Interviewer: The target is glutathione S-transferase from Robiginitomaculum sp., or possibly one domain of it: MDKIYRLCRLDEWQAAEAQGHLLPNADDQRDGFLHLSTAEQVAITARKYYAQVPDLFLLGISMTAVEPILRWEASTSGEVYPHAYGEVPVSAVLFAKPVPRYQGQYQFTKEIFTKEIFE

The starting minibinder is: MLRRELDRLRRIVEEHPEKEPEVLLRLSDLWLETYQKVKKYNLNVKPGYSSDMTAEQFAEAVEKMLRAVEEYEQ

A model of the two together, with the target as the first chain:
């Protein structure tokens, strides 16, 4: 596992770019850490909590860059989620790209979790 | 080139509409790369995106950014 992921909106990513680091949302502020996801977890999170979001973005974050502040903690369901206790700099974000819907479903196939290079 | 890839993706979905979900995923990467140039060059173009765009609409959003990039680079 070389990447950890985060969902956000386009304007949240643009604000993070302007500040130089990821910004906490309301849940992060309440809990005291940034909520992150594995590739397997992110599709569930998008379906449950982001169904009404019109401009969803997927952030692919370097595991190596965030490892020092990363803790794997159980949620109320018992499933273990990665939490970042500290700032995640924009330089740790390997890609920030749109997540399209097709026929009402977010397209979380294997391809979305990597960045293609066009040359 | 970004232009070549955009033109290729438009042709694929036009000729093979059943491939739209694959084209949407490739447009996501193309949007990202084009947006990075818009930022690098500090261009005055508003990046556009909605998760519900068809491939045709998404390609047009990329096209708007790419025209600005091409104009700057010429």
């Amino acid at each position: 596992m070389d990447k950890i992921y985060r969902l956000c909106r386009l304007d949240e990513w643009q604000a993070a770019e302007a500040q130089g680091h990821l910004l906490p949302n309301a849940d992060d502020q309440r809990d005291g850490f940034l909520h992150l996801s594995t590739a397997e977890q992110v599709a569930i999170t998008a379906r449950k909590y982001y169904a009404q979001v019109p401009d969803l973005f997927l952030l692919g974050i370097s595991m190596t860059a965030v490892e020092p502040i990363l803790r794997w903690e159980a949620s109320t369901s018992g499933e273990v989620y990665p939490h970042a206790y500290g700032e995640v700099p924009v330089s740790a974000v390997l890609f920030a790209k749109p997540v399209p819907r097709y026929q009402g479903q977010y397209q979380f196939t294997k391809e979305i979790f990597t960045k293609e290079i066009f040359e | 080139m970004l232009r070549r890839e955009l033109d290729r993706l438009r042709r694929i979905v036009e000729e093979h509409p059943e491939k739209e979900p694959e084209v949407l995923l490739r447009l996501s990467d193309l949007w990202l790369e084009t947006y990075q140039k818009v930022k690098k060059y500090n261009l005055n173009v508003k990046p556009g995106y909605s998760s519900d765009m068809t491939a045709e609409q998404f390609a047009e959003a990329v096209e708007k950014m790419l025209r600005a990039v091409e104009e700057y680079e010429q």

Designer: Every structure and binding outcome here comes from computation rather than experiment.

Interviewer: With phenylalanine in place of the binder's Leu25, is the candidate predicted to hold onto the target as well as before?

Designer: No, less well. Leu25, in helix 2, rests against the target's Gln107 and Ile112. The ring also reaches Thr109 and Glu111, but the binder's Ser51 loses a hydrogen bond to the target's Pro54 backbone. The starting design remains the template for further mutations.

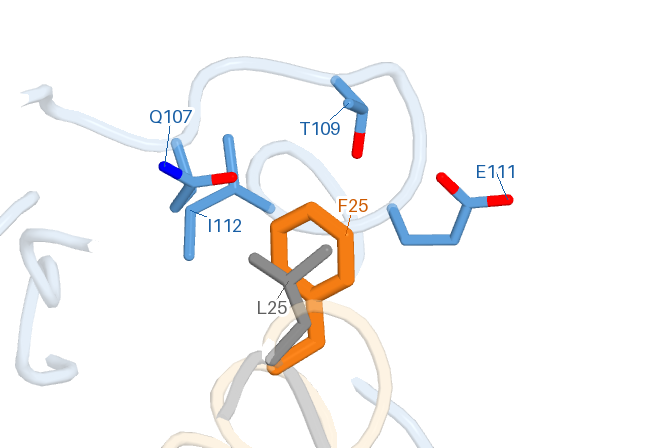
Phenylalanine (orange) in place of Leu25 (gray), with the target's Gln107, Thr109, Glu111 and Ile112 in blue. The close-ups each come from a single predicted structure, whose polar contacts are dashed; some don't hold up in repeat predictions, and the text doesn't count them.

Interviewer: Does arginine in place of Phe58 make the modelled association less stable?

Designer: Yes, far less. Phe58, in helix 3, lies against the target's Pro98, and with arginine no reliable bound arrangement emerges. A charged group probably suits that nonpolar contact poorly.

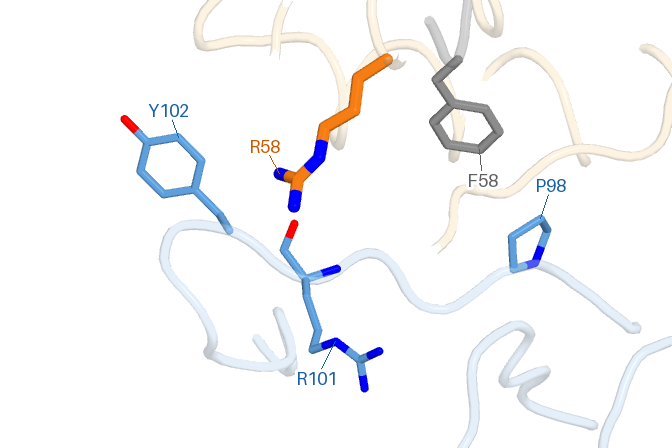
Arginine in place of Phe58, overlaid on the earlier design's pose, near the target's Pro98, Arg101 and Tyr102.

Interviewer: Would glutamate in place of Ser51 make the binder better?

Designer: Probably not; it looks unchanged. This loop serine hydrogen-bonds to the target's backbone at Pro54, Leu56, Val99 and Arg101. Glutamate keeps only the main-chain bond to Pro54, adding a salt bridge to Arg101 and a hydrogen bond to Tyr106. The binder's Asp52 loses its own bridge to Arg101, so gains and losses may cancel.

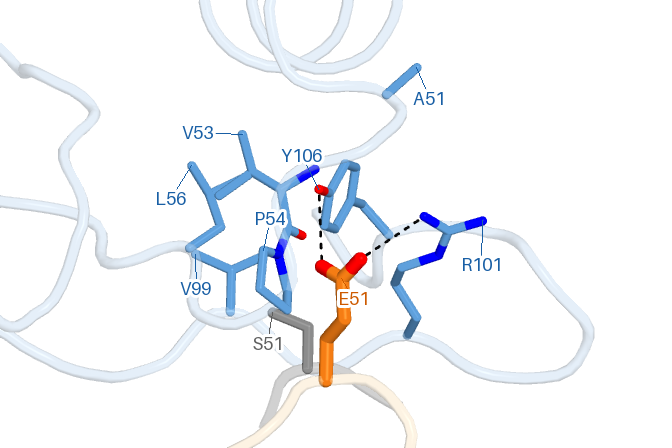
Glutamate in place of Ser51, with the target's Pro54, Leu56, Val99, Arg101 and Tyr106.

Interviewer: Is predicted binding worse or better with tryptophan in place of Leu32?

Designer: Better. In helix 2, the leucine touches the target's Phe95, Lys97 and Lys115. Tryptophan instead meets Leu10, Trp13, Phe57, Ala96 and Pro98, and hydrogen-bonds to the Ala96 backbone. Reaching this largely nonpolar patch probably helps. This candidate becomes the template.

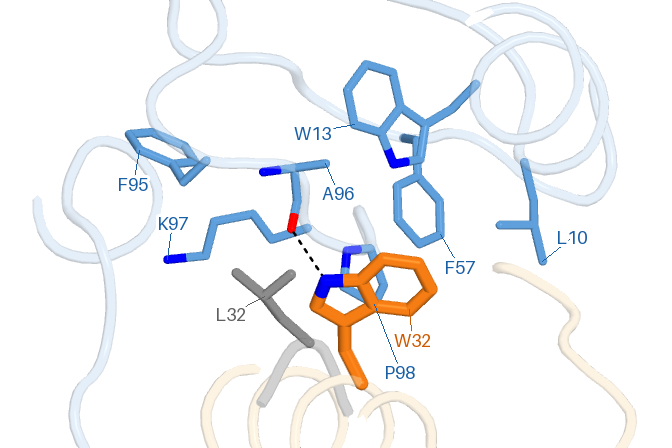
Tryptophan in place of Leu32, with the target's Leu10, Trp13, Phe57, Ala96 and Pro98.

Interviewer: Is a candidate with phenylalanine in place of Ser28 expected to hold on as well?

Designer: No, far less well, and its position on the target becomes uncertain. Ser28, in helix 2, sits against the target's Pro98 and Pro100, where there is probably no room for a ring.

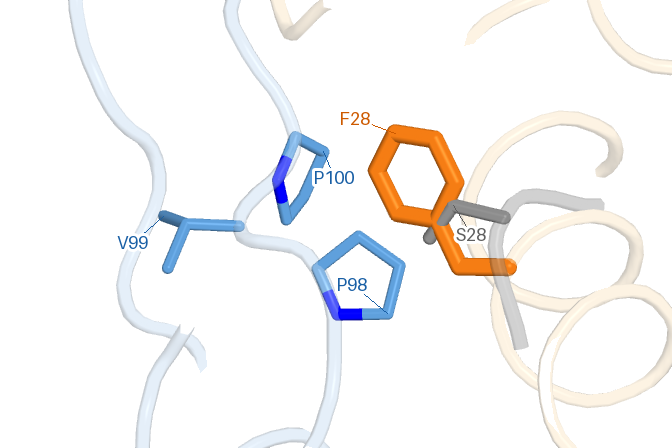
Phenylalanine in place of Ser28, by the target's Pro98, Val99 and Pro100.

Interviewer: On this template, does phenylalanine in place of Leu25 make the computed association less stable?

Designer: Yes. Leucine now touches the target's Pro100, Glu111 and Ile112, and phenylalanine loses Pro100. The ring fares worse in both backgrounds, suggesting that leucine's branched shape fits better.

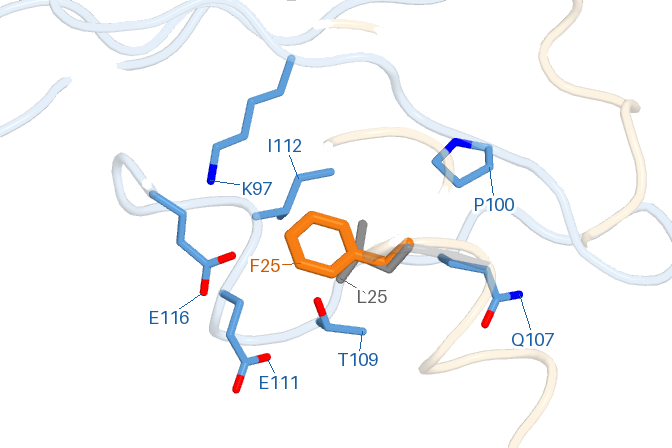
Phenylalanine in place of Leu25, near the target's Pro100, Glu111 and Ile112.

Interviewer: Would arginine in place of Glu5 improve the binder?

Designer: Probably not; the prediction is much the same. This helix 1 position trades the target's Phe118 for Glu119. Elsewhere, the binder's Arg26 gains a salt bridge to the target's Glu111, while Asp29 loses one to the target's Lys97. The template keeps Glu5.

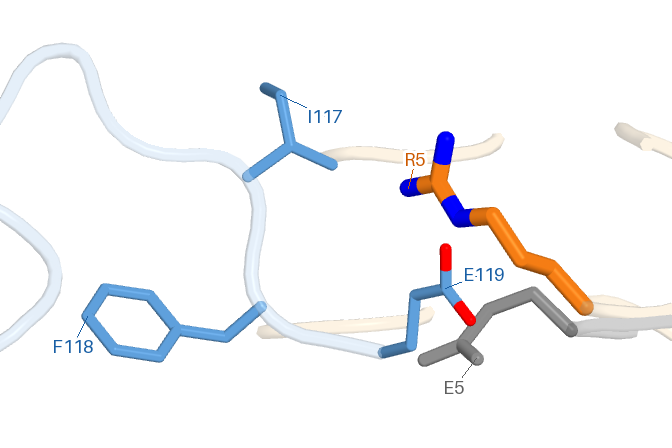
Arginine in place of Glu5, beside the target's Phe118 and Glu119.

Interviewer: Is modelled binding worse or better with methionine in place of Trp32?

Designer: Neither. Methionine still reaches the target's Trp13 and Ala96 and adds Lys97, but gives up Leu10, Phe57, Pro98 and the backbone hydrogen bond. A long nonpolar side chain seems sufficient, even without a ring. Trp32 stays.

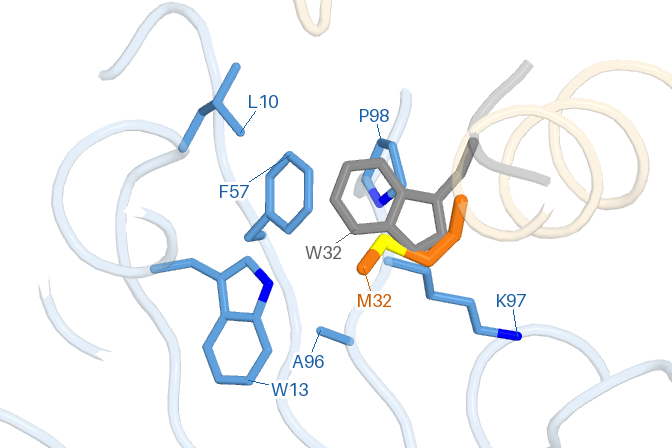
Methionine in place of Trp32, with the target's Trp13, Ala96 and Lys97.

Interviewer: With phenylalanine in place of Leu24, is the predicted hold as good as before?

Designer: No, it is far weaker. Leu24, in helix 2, nestles against the target's Pro100 and Tyr102. The ring adds Arg101 and Gln107, but the binder's Ser28 loses touch with Pro98, and Asp29 loses its bridge to Lys97. The extra bulk may shift the helix.

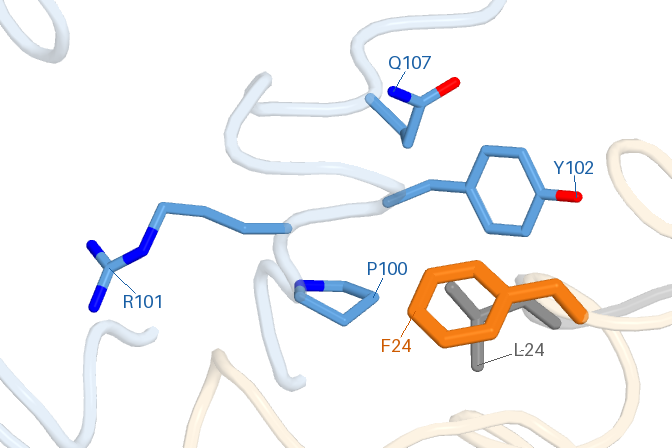
Phenylalanine in place of Leu24, with the target's Pro100, Arg101, Tyr102 and Gln107.

Interviewer: Does valine in place of Trp31 destabilize the modelled association?

Designer: Yes. Both side chains touch the target's Pro98 from helix 2, and neighbouring contacts merely reshuffle, so the contacts give no clear explanation. Valine may simply cover less of the proline.

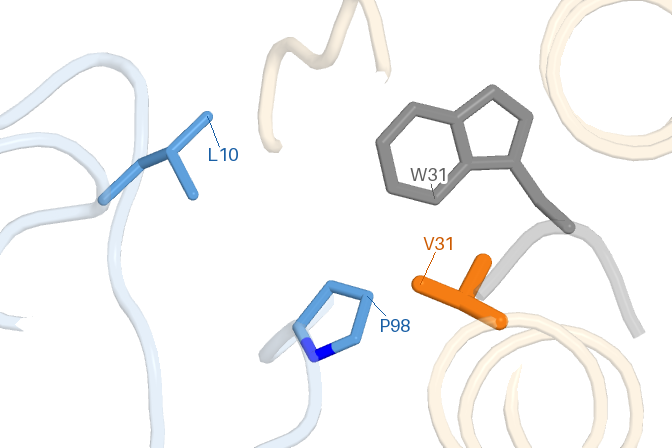
Valine in place of Trp31, near the target's Leu10 and Pro98.

Interviewer: Would aspartate in place of Ser28 make a better binder?

Designer: Probably not; it looks far worse, with no dependable placement on the target. A charge would be hard to bury against the target's Pro98 and Pro100. Together with the phenylalanine result, this suggests a need for something small and neutral.

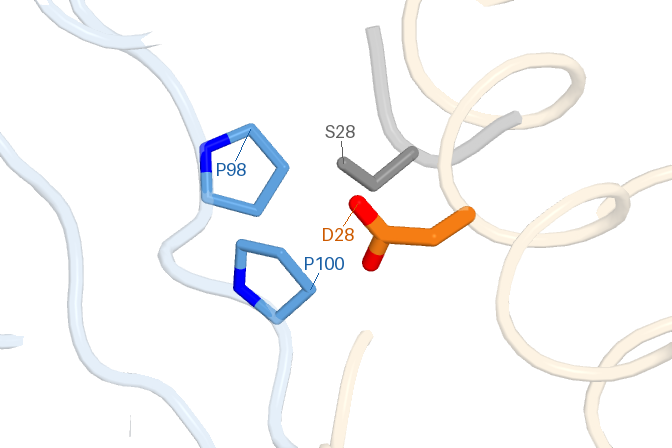
Aspartate in place of Ser28, by the target's Pro98 and Pro100.

Interviewer: Is computed binding worse or better with aspartate in place of Glu20?

Designer: Neither. This helix 2 residue leans on the target's Tyr102, and the shorter acid does too.

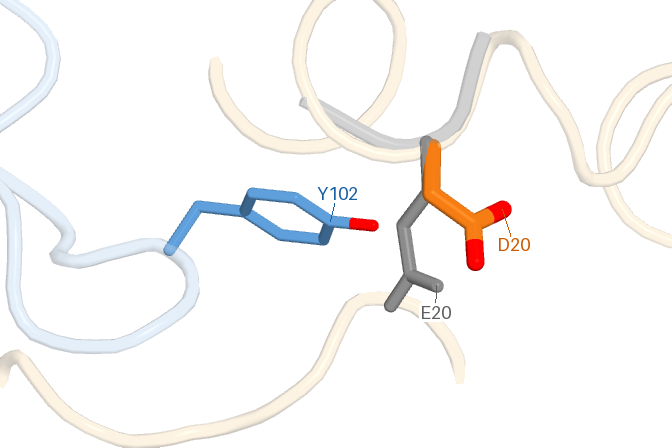
Aspartate in place of Glu20, beside the target's Tyr102.

Interviewer: Is a candidate with alanine in place of Glu20 expected to hold on as well?

Designer: Yes, just as well. Even a methyl group touches the target's Tyr102, so the charge appears dispensable.

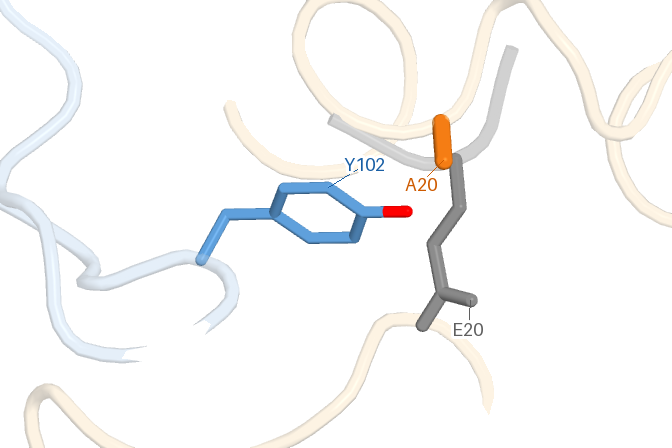
Alanine in place of Glu20, beside the target's Tyr102.

Interviewer: Does arginine in place of Gln74 make the predicted association less stable?

Designer: No, stability is about the same. At the binder's C-terminus, neither side chain makes lasting contact with the target.

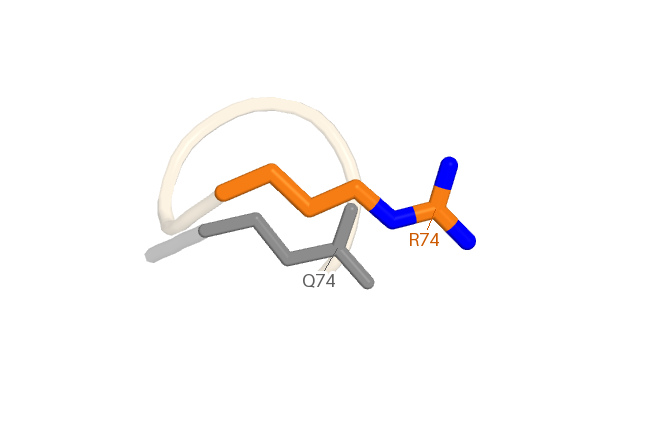
Arginine in place of Gln74, with no target residue close enough to draw.

Interviewer: Would glutamine in place of Glu20 make the binder better?

Designer: Probably not; it looks unchanged. The neutral amide also rests on the target's Tyr102. None of these replacements for Glu20 is carried forward.

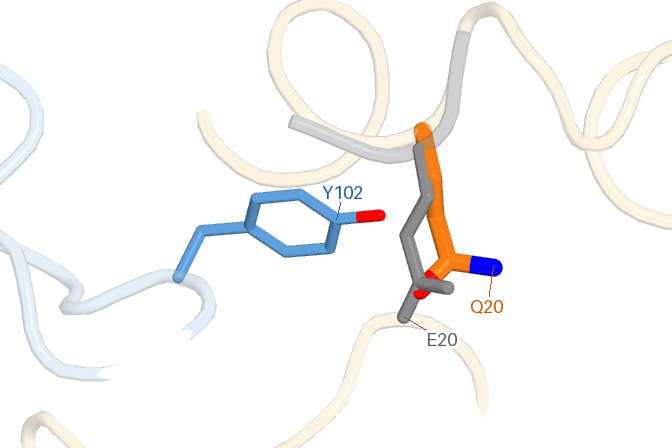
Glutamine in place of Glu20, beside the target's Tyr102.

Interviewer: Is predicted binding worse or better with asparagine in place of Asp29?

Designer: Better. In helix 2, the aspartate forms a salt bridge with the target's Lys97 but also sits near the like-charged Glu116. Asparagine hydrogen-bonds to Lys97 and Glu111 and still touches Glu116, though no longer Phe118. Relieving the repulsion probably outweighs losing the bridge. The template now carries Trp32 and Asn29.

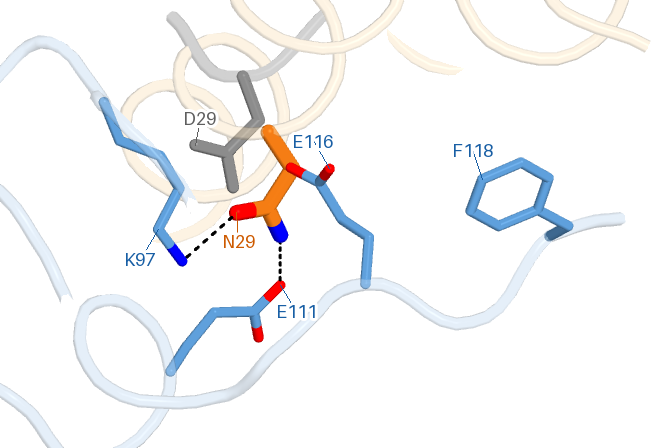
Asparagine in place of Asp29, with the target's Lys97, Glu111, Glu116 and Phe118.

Interviewer: With asparagine in place of Glu33, does the modelled candidate hold on as well?

Designer: Yes, about equally. Glu33, in helix 2, touches the target's Phe118. Asparagine adds Ile117 and hydrogen bonds to the backbone of Glu116 and Phe118. These bring no clear gain, perhaps because they only replace bonds to water. Glu33 stays.

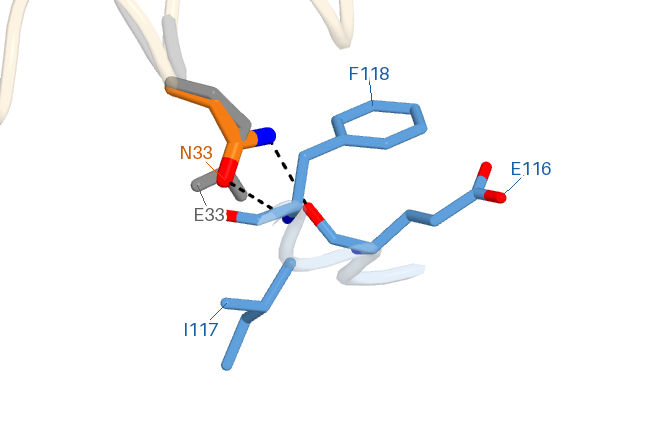
Asparagine in place of Glu33, with the target's Glu116, Ile117 and Phe118.

Interviewer: Does tyrosine in place of Trp32 make the computed association less stable?

Designer: Yes. In this template, tryptophan lies against the target's Trp13, Phe95, Ala96 and Lys97. Tyrosine hydrogen-bonds to Trp13 and shifts to Phe57, Ala96 and Pro98, while the binder's Ser28 and Asn29 lose hydrogen bonds to Pro98 and Lys97, respectively. Its hydroxyl may suit this patch less well than the nonpolar surface of tryptophan or methionine.

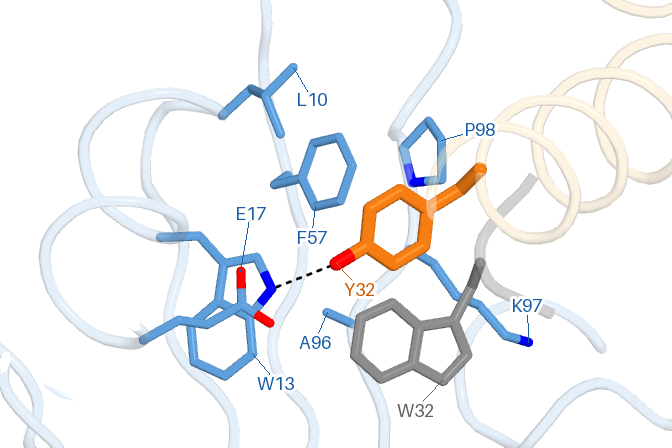
Tyrosine in place of Trp32, with the target's Trp13, Phe57, Ala96, Lys97 and Pro98.

Interviewer: Would histidine in place of Ser51 improve the binder?

Designer: Probably not; the prediction hardly moves. Histidine hydrogen-bonds to the target's Arg101 and Val53 backbone and keeps the main-chain bond to Pro54, but drops Leu56 and Val99. As with glutamate, the binder's Asp52 loses its bridge to Arg101. Ser51 stays.

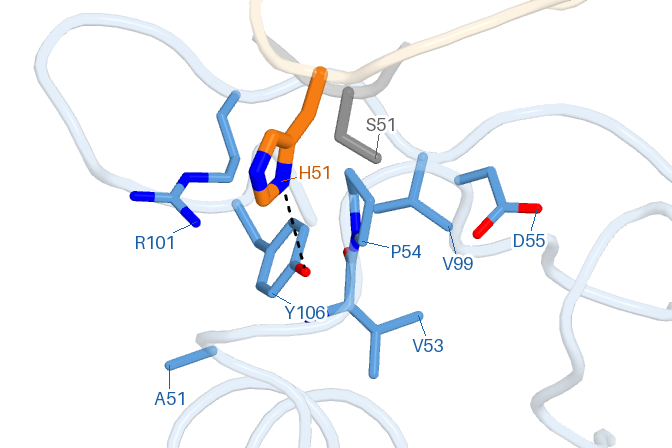
Histidine in place of Ser51, with the target's Val53, Pro54, Val99 and Arg101.

Interviewer: Which design comes out best overall?

Designer: The one with tryptophan in place of Leu32 and asparagine in place of Asp29. It is predicted to bind far better than the start, with a confidently modelled interface.

Its sequence is: MLRRELDRLRRIVEEHPEKEPEVLLRLSNLWWETYQKVKKYNLNVKPGYSSDMTAEQFAEAVEKMLRAVEEYEQ

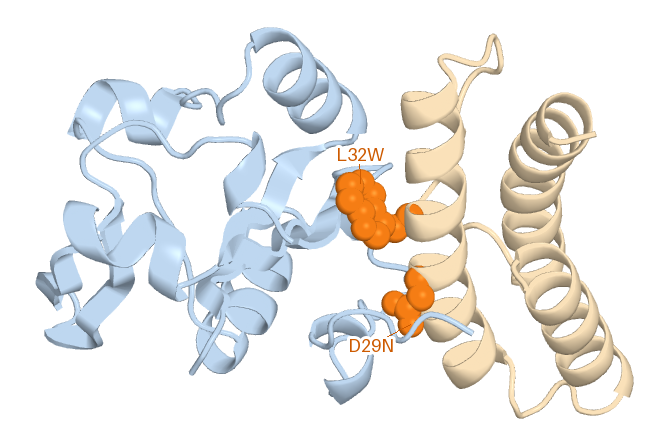
The final complex, with the target pale blue, the binder pale orange, and the mutated Asn29 and Trp32 side chains as orange spheres.

Interviewer: What does this target want from a binder?

Designer: The predictions favor a helix fitted closely over the target's Pro98 and Pro100. On the binder, that means leucines at 24 and 25, a small neutral residue at 28, and large aromatics at 31 and 58 against Pro98. Position 32 does best with tryptophan or methionine reaching the target's Trp13 and Ala96. Position 29 prefers a neutral hydrogen-bonding amide among the target's Lys97, Glu111 and Glu116.

The binder's loop adds contacts through Tyr49, Ser51 and Asp52, with position 51 accepting different polar residues that keep its main-chain bond to the target's Pro54. Binder positions 5, 20, 33 and 74 tolerate the mutations tried.

The predictions argue against phenylalanine at 24, 25 or 28, aspartate at 28, arginine at 58, valine at 31 and tyrosine at 32. They favor fit and compatible charge over simply adding contacts.